# Tuning a nanobody against a bacterial glutathione peroxidase

The starting design was a 121-residue nanobody set against a mostly helical patch of a bacterial glutathione peroxidase. All structures here were generated by a model, and the effects on binding were predicted from them rather than measured.

Target sequence: MSALRTALPLALAALLVSAASAEPMAAQDHSAHQMEPAMTATEFTSIDGKPLDLASLGAKAVLVVNTASKCGYTSQYAGLEELYEAYKDKGLVIVGVPSNDFGGQEPGTEAEVKTFCQINYGVTFPLTKKYKVTGAEEHPFYVHAVETLGDAAQPKWNFHKVLTDASGTPIKAYPSATKPADAELVADIEAALKG

Starting nanobody: EVQLVESGGGVVQPGRSLRLSCAASGFTFSKYWMHWVRQAPGKGLEWIGNIYLLGFTDYNPSLKSLVTISRDDSTNTLYLQMNSLRAEDTAIYYCARSEHGGGPRANLDYWGKGTLVTVSS

Folding the sequences together gives this model.
């Protein structure tokens, strides 16, 4: 009677330890997480709470601009709207990414940001919800842009600009002082629109 | 100083084609949107169209089938090709430059002196 009980627990424990090895589950978990970064890098949430994926806009080129309502560059909203109006029928989409990262200059709610942009500058291009654009919690788009283009793609102030292709892959970045009508920026947009 | 000089005007019979040129100097031609505008005798200015930095074009819808705008940045020259000319196409034709992009509402900061096209049978 006692030999059967002792042999059964040891045999089951050995088989359970071998069968319960964590290597397959740990490998599966690591592999799954590594395969998603490109999808999240183009995926934003719009200021209205809807999905906004750069790769799904039907655009030939996307200009991604981190914005603020209380920045010395807020006059660039009017220039961005003019740029969008000039090129939207050629396949340009401009995506504004409101951010409070620089000087606390976007403190308002998404509703207040949307109202400000529409009333003061007549903005018709899409806006995202507020995101961080620098630091450890920055949106993955900026991580990917810096990996692709180097430090020039890291926003240093409000109204930094990143030009992408139709898939949302970064192709060039522009500092905050580059105006929407800047001839180099506009020529680069036209080249991207031509494919 | 900015200069725009139109040429290629003259008297032409109805149904013929004509190509106008605009020679640009005093600025970086490749960095500007360029426009064609005309003025018939006793009429206001009529925007014909524009060409963007890398060759996109917009046209006045009423003229779209009759005109083609092109640019050659290597020679700093803007062109207007006009086909199937009519008596109502008699006008002074101007080239102009824009700082603010394209379209009929663009702000045209510098103009040429114009070239006269007379369409007469």
């Amino acid at each position: 009677m006692s030999a059967l009980r002792t042999a059964l627990p040891l045999a089951l424990a050995a088989l359970l330890v071998s069968a319960a090895s964590a290597e397959p589950m740990a490998a599966q978990d690591h592999s799954a997480h590594q395969m998603e970064p490109a999808m999240t890098a183009t995926e934003f949430t719009s200021i209205d709470g809807k999905p906004l994926d750069l790769a799904s806009l039907g655009a030939k080129a996307v200009l991604v601009v981190n914005t603020a309502s209380k920045c010395g560059y807020t006059s660039q909203y009017a220039g961005l709207e003019e740029l969008y109006e000039a090129y939207k029928d050629k396949g340009l989409v401009i995506v504004g990414v409101p951010s409070n990262d620089f000087g606390g200059q976007e403190p308002g709610t998404e509703a207040e940001v949307k109202t400000f942009c529409q009333i003061n500058y007549g903005v018709t291009f899409p806006l995202t919800k507020k995101y961080k654009v620098t630091g450890a919690e920055e949106h993955p788009f900026y991580v990917h842009a810096v990996e692709t283009l180097g430090d020039a793609a890291q926003p240093k102030w409000n109204f930094h600009k990143v030009l992408t292709d139709a898939s949302g892959t970064p192709i060039k970045a522009y500092p905050s002082a580059t105006k929407p009508a800047d001839a180099e920026l506009v020529a680069d947009i036209e080249a991207a629109l031509k494919g | 100083e900015v200069q725009l000089v139109e040429s290629g005007g003259g008297v032409v019979q109805p149904g013929r084609s004509l190509r106008l040129s605009c020679a640009a100097s005093g600025f970086t031609f490749s960095k500007y949107w360029m426009h064609w505008v005309r003025q018939a005798p006793g009429k206001g200015l009529e925007w014909i169209g524009n060409i963007y930095l890398l060759g996109f074009t917009d046209y006045n819808p009423s003229l779209k089938s009759l005109v083609t705008i092109s640019r050659d940045d290597s020679t700093n020259t803007l062109y207007l090709q006009m086909n199937s000319l009519r008596a109502e196409d008699t006008a002074i034709y101007y080239c102009a430059r824009s700082e603010h992009g394209g379209g009929p509402r663009a702000n045209l900061d510098y103009w040429g002196k114009g070239t006269l096209v007379t369409v007469s049978s």

Numbering runs sequentially along each chain, without an antibody scheme. The nanobody leaned mainly on its second binding loop, CDR2. Its Tyr52 hydrogen-bonded to the backbone of target Ala86, its Leu53, Leu54 and Phe56 covered the target surface from Val186 to Lys194, and its Asp58 formed a salt bridge with target Lys90. From CDR1, Lys31 and Trp33 rested against target Ala183 and Val186, respectively.

Each variant made one substitution in the nanobody and was compared with the parent, the best design up to that point.

## 1. Histidine 100 to phenylalanine

Changing histidine 100 to phenylalanine made the nanobody a far better predicted binder. In CDR3, His100 had made no lasting contact with the target, whereas Phe100 settled against target Ala181. A nonpolar ring probably suited alanine's methyl group better than the polar histidine did. This variant became the parent.

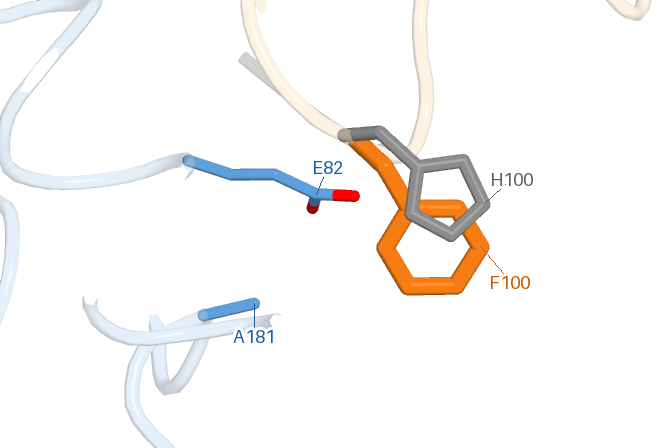
Histidine 100 (old side chain, gray) to phenylalanine (new, orange), with target Glu82 and Ala181 in blue. Throughout, dashed lines are the polar contacts of just the one model drawn; only those that persist from model to model count as bonds in the text.

## 2. Phenylalanine 56 to tryptophan

Our model estimated that changing phenylalanine 56 to tryptophan greatly diminished binding. Both CDR2 rings touched target Lys90, Leu193 and Lys194, but tryptophan traded target Glu190 for Tyr87. The backbone of nanobody Thr57 also lost a hydrogen bond to target Lys90. The larger ring may have fitted only by shifting the loop.

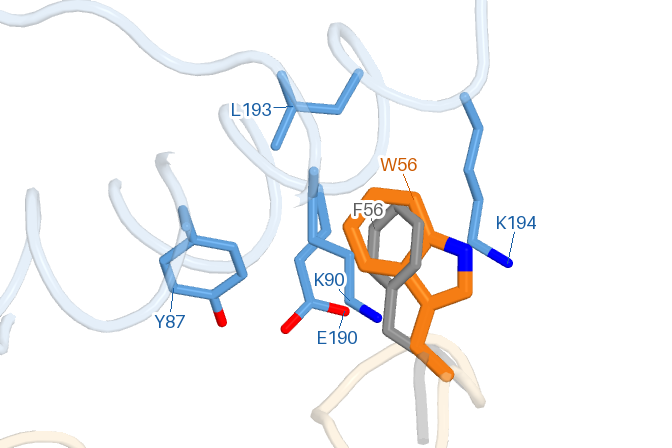
Phenylalanine 56 to tryptophan, with target Tyr87, Lys90, Glu190, Leu193 and Lys194.

## 3. Tryptophan 33 to leucine

After tryptophan 33 was changed to leucine, predicted binding deteriorated sharply. In the parent, this CDR1 ring lay against target Ala86 and Tyr87. With leucine, the model could not place the nanobody reliably, so the new contacts are unknown. A smaller side chain may have lacked the reach and flat surface of tryptophan.

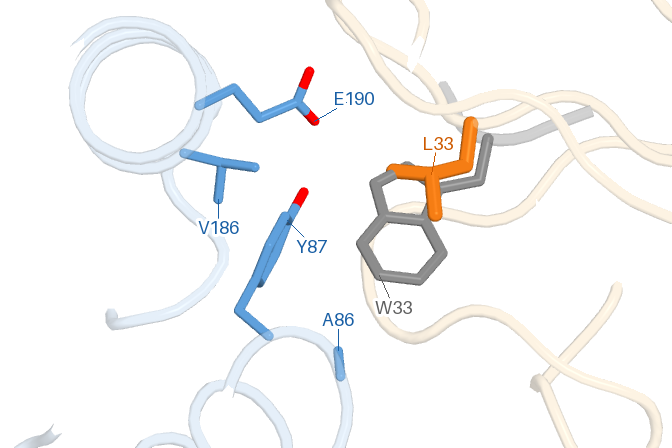
Tryptophan 33 to leucine, with target Ala86, Tyr87, Val186 and Glu190.

## 4. Tyrosine 52 to arginine

In our computational screen, changing tyrosine 52 to arginine was predicted to weaken binding severely. Tyr52 in CDR2 had combined its hydrogen bond to the backbone of target Ala86 with packing against Tyr87 and Glu190. The variant had no dependable binding arrangement. Arginine can donate hydrogen bonds too, but its flexible, charged side chain was probably a poor substitute for a rigid ring.

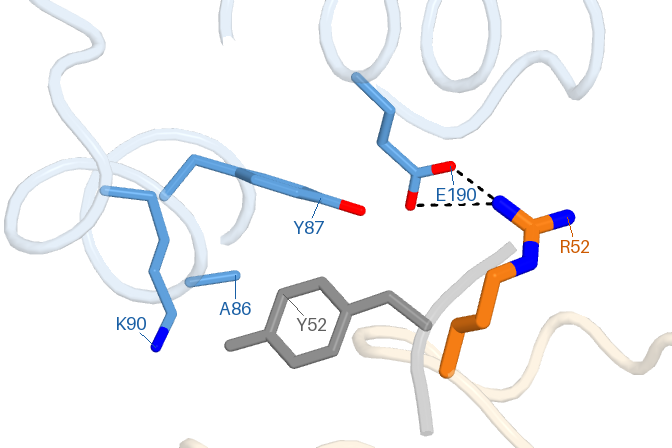
Tyrosine 52 to arginine, with target Ala86, Tyr87, Lys90 and Glu190.

## 5. Leucine 54 to arginine

Switching leucine 54 to arginine made the nanobody bind far worse in the model. This CDR2 leucine had nestled against target Ala187, Glu190 and Ala191, while its backbone hydrogen-bonded to Glu190 and Lys194. Arginine could in principle pair with the glutamate, but the complex was too uncertain to interpret. Its length and charge may have been awkward over the alanines.

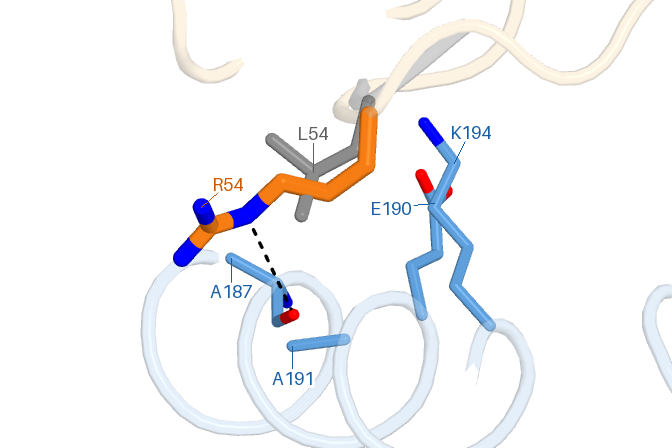
Leucine 54 to arginine, with target Ala187, Glu190, Ala191 and Lys194.

## 6. Leucine 54 to glycine

By our model's estimate, changing leucine 54 to glycine diminished binding substantially. No trustworthy placement emerged for comparison with leucine's. Glycine can still make backbone hydrogen bonds, but it offers no side chain to cover target Ala187 and Ala191, and it may also have loosened CDR2.

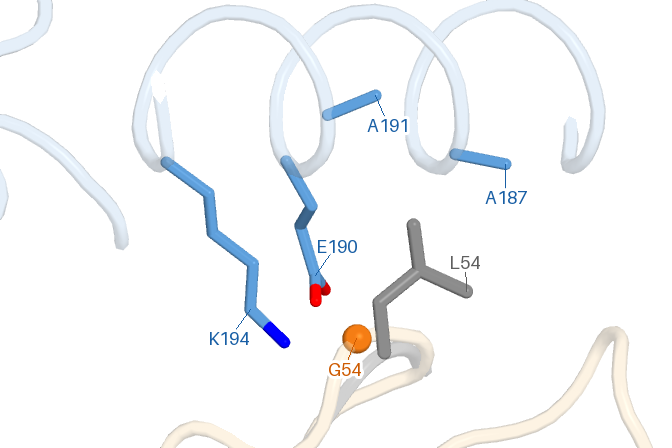
Leucine 54 to glycine, with target Ala187, Glu190, Ala191 and Lys194.

## 7. Leucine 54 to isoleucine

With leucine 54 changed to isoleucine, computed binding deteriorated. Isoleucine preserved the packing against target Ala187, Glu190 and Ala191 and the backbone hydrogen bond to Glu190, but lost the one to Lys194. It branches closer to the backbone than leucine does, which may have nudged the loop out of alignment. The parent kept Leu54.

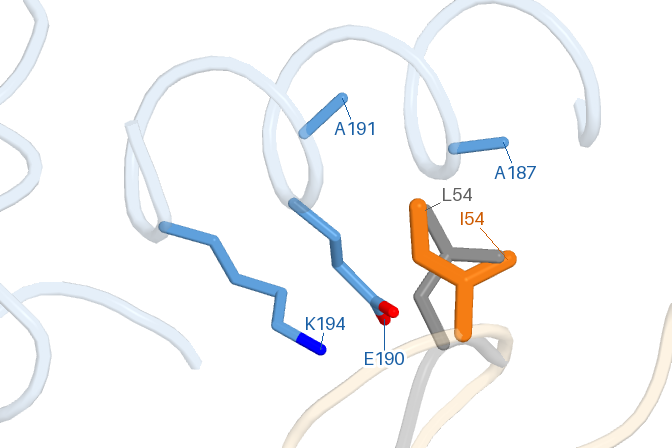
Leucine 54 to isoleucine, with target Ala187, Glu190, Ala191 and Lys194.

## 8. Leucine 53 to phenylalanine

Changing leucine 53 to phenylalanine was predicted to weaken binding greatly. Leu53 in CDR2 had sat against target Val186 and Ala187, with a hydrogen bond from its backbone to Glu190. The variant's position on the target was unresolved. Both side chains are hydrophobic, so the ring's size or shape was the likelier problem.

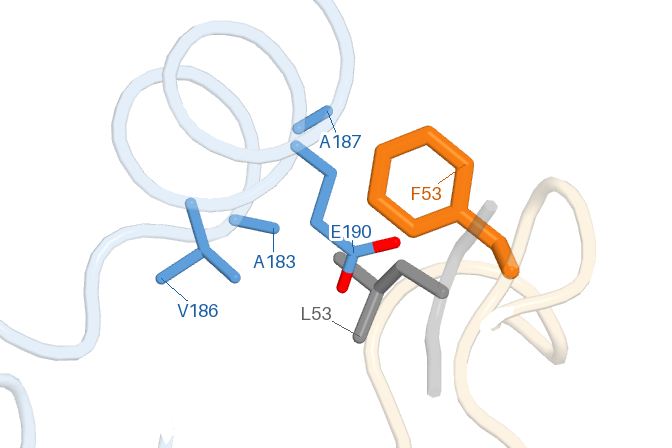
Leucine 53 to phenylalanine, overlaid on the parent's pose, with target Ala183, Val186, Ala187 and Glu190.

## 9. Glycine 102 to proline

Changing glycine 102 to proline made the nanobody bind far better, according to the prediction. Gly102 in CDR3 had no consistent partner, while Pro102 rested against target Ala86. Nanobody Trp33 exchanged its contact with target Ala86 for one with Val186, and nanobody Thr57 lost its backbone hydrogen bond to target Lys90.

Proline adds nonpolar surface and restricts the backbone, and either could have helped. This variant became the parent, carrying both Phe100 and Pro102.

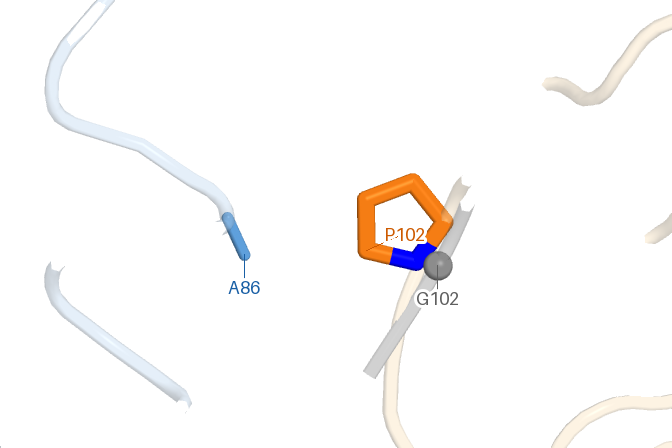
Glycine 102 to proline, with target Ala86.

## 10. Alanine 106 to glycine

Our model estimated that changing alanine 106 to glycine sharply diminished binding. Neither residue at this CDR3 position steadily touched the target, so direct contacts do not explain the result. Elsewhere, nanobody Pro102 moved from target Ala86 to Glu82, and nanobody Trp33 from target Val186 back to Ala86. The alanine may have helped to hold the loop's shape.

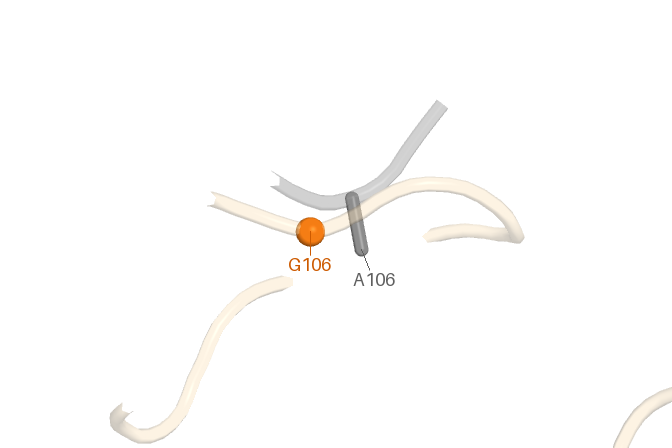
Alanine 106 to glycine, with no target residue near enough to be drawn.

## 11. Tryptophan 33 to isoleucine

After tryptophan 33 was changed to isoleucine, modelled binding fell steeply. The CDR1 tryptophan had spanned target Tyr87 and Val186, whereas isoleucine made no persistent contact. Nanobody Tyr52 also lost its packing against target Glu190. As with leucine at this position, a smaller hydrophobic side chain seemed unable to replace the broad ring.

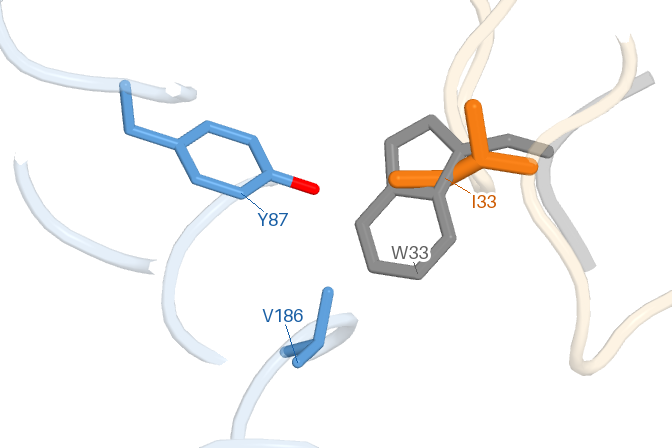
Tryptophan 33 to isoleucine, with target Tyr87 and Val186.

## 12. Aspartate 58 to glycine

In our screen, changing aspartate 58 to glycine was predicted to make binding much weaker. The substitution removed the CDR2 carboxylate that paired with target Lys90, and the model found no convincing way to seat the variant. Losing the salt bridge is a plausible cause, although extra backbone flexibility could have contributed.

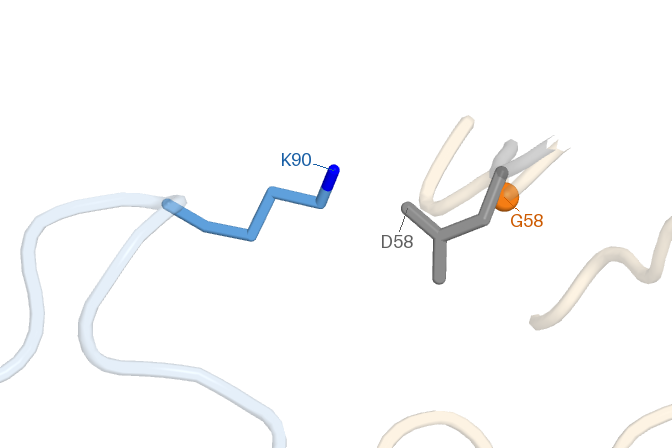
Aspartate 58 to glycine, overlaid on the parent's pose, with target Lys90.

## 13. Tyrosine 52 to phenylalanine

Changing tyrosine 52 to phenylalanine made the nanobody a far worse predicted binder. The ring still met target Tyr87 and Glu190, and touched Ala86 in place of Lys90, but without the hydroxyl it could not hydrogen-bond to the Ala86 backbone. Nanobody Thr57 regained its backbone bond to target Lys90, evidently without compensating. Taken with the arginine variant, this suggested that the position needs a hydroxyl held in place by a ring.

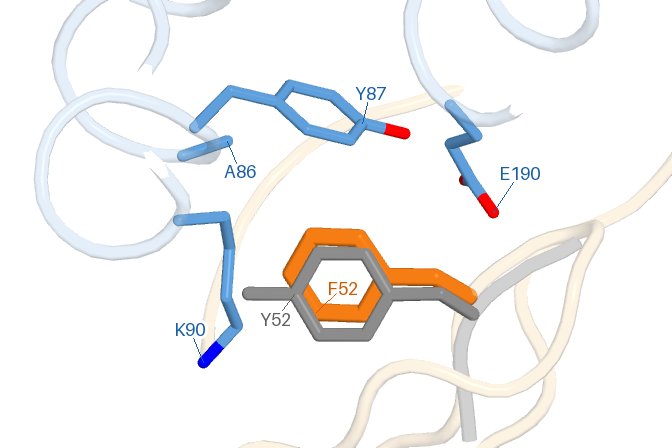
Tyrosine 52 to phenylalanine, with target Ala86, Tyr87, Lys90 and Glu190.

## 14. Phenylalanine 100 to methionine

The model estimated that changing phenylalanine 100 to methionine diminished binding. In this parent, Phe100 contacted target Glu82, Leu83 and Ala181. Methionine reached the same residues, so the contacts alone do not account for the difference. A flat, rigid ring may have filled the space better than a flexible chain.

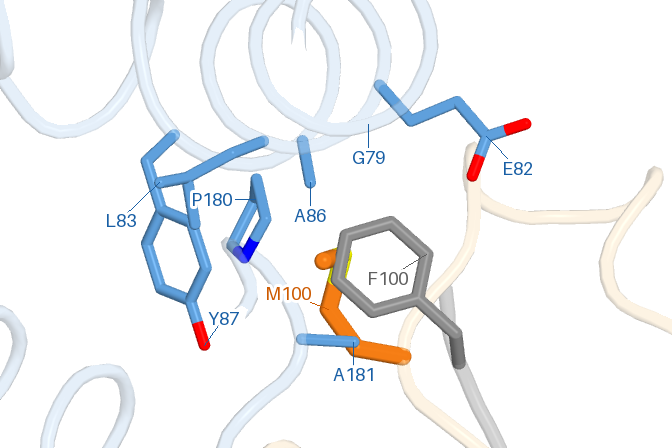
Phenylalanine 100 to methionine, with target Gly79, Glu82, Leu83, Ala86, Tyr87, Pro180 and Ala181.

## 15. Leucine 54 to valine

With leucine 54 changed to valine, predicted binding deteriorated greatly. The backbone hydrogen bonds to target Glu190 and Lys194 survived, as did packing against Glu190, but the side chain now touched Lys194 instead of Ala191. Those bonds were apparently not enough without leucine's reach and shape.

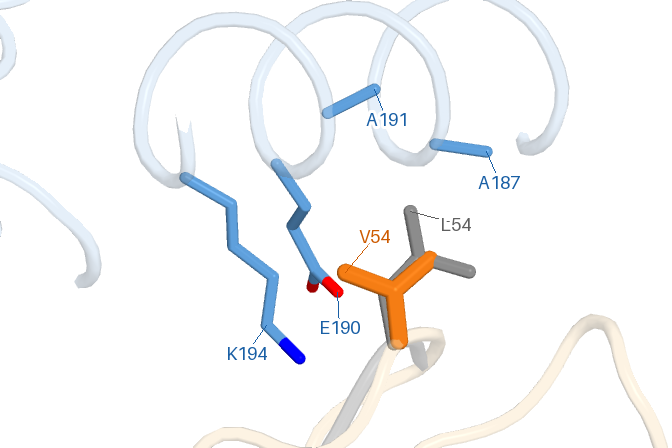
Leucine 54 to valine, with target Ala187, Glu190, Ala191 and Lys194.

## 16. Phenylalanine 56 to asparagine

In the screen, changing phenylalanine 56 to asparagine was predicted to weaken binding severely. Phe56 had lain among target Lys90, Glu190, Leu193 and Lys194, while asparagine reached only Lys90. Lysine and glutamate carry their charges on hydrocarbon stems, which, together with the leucine, probably offered a nonpolar surface that a small amide could not cover.

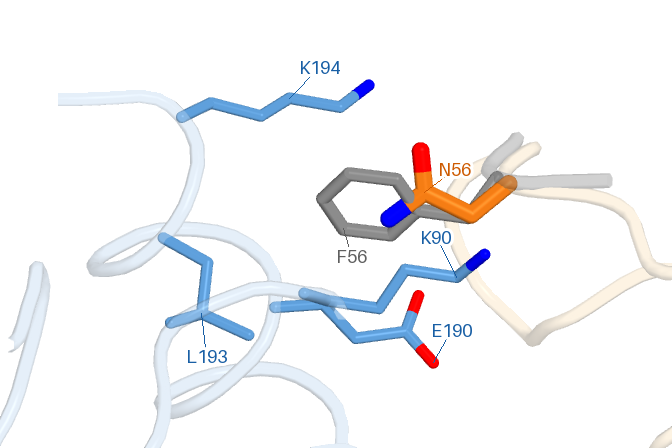
Phenylalanine 56 to asparagine, with target Lys90, Glu190, Leu193 and Lys194.

## The best design

Variant 9 ranked highest, combining histidine 100 to phenylalanine with glycine 102 to proline. It was predicted to bind far better than the starting design, and its interface was modelled with confidence.

Final nanobody: EVQLVESGGGVVQPGRSLRLSCAASGFTFSKYWMHWVRQAPGKGLEWIGNIYLLGFTDYNPSLKSLVTISRDDSTNTLYLQMNSLRAEDTAIYYCARSEFGPGPRANLDYWGKGTLVTVSS

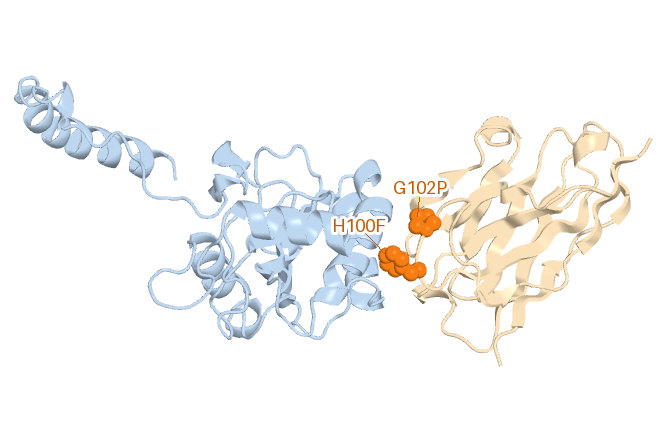
The final complex, with the target in pale blue, the nanobody in pale orange, and its substituted Phe100 and Pro102 side chains as orange spheres.

## What this target wants from a binder

The predictions favored a closely fitted CDR2. That meant tyrosine at 52 to hydrogen-bond with the backbone of target Ala86, leucines at 53 and 54 along the helix around target Glu190, phenylalanine at 56 beside target Leu193, and aspartate at 58 opposite target Lys90.

Around that core, they favored tryptophan at 33 to span target Tyr87 and Val186, a nonpolar ring at 100 against target Leu83 and Ala181, and proline at 102 against target Ala86. Alanine was preferred to glycine at 106, possibly as support for the loop.

The predictions argued against arginine at 52 or 54, glycine at 54, 58 or 106, extra bulk at 53 or 56, and smaller side chains at 33 or 56. Even conservative substitutions, such as dropping the hydroxyl at 52 or moving the branch at 54, reduced predicted binding, so side chains here appear to need a matching shape as well as suitable chemistry.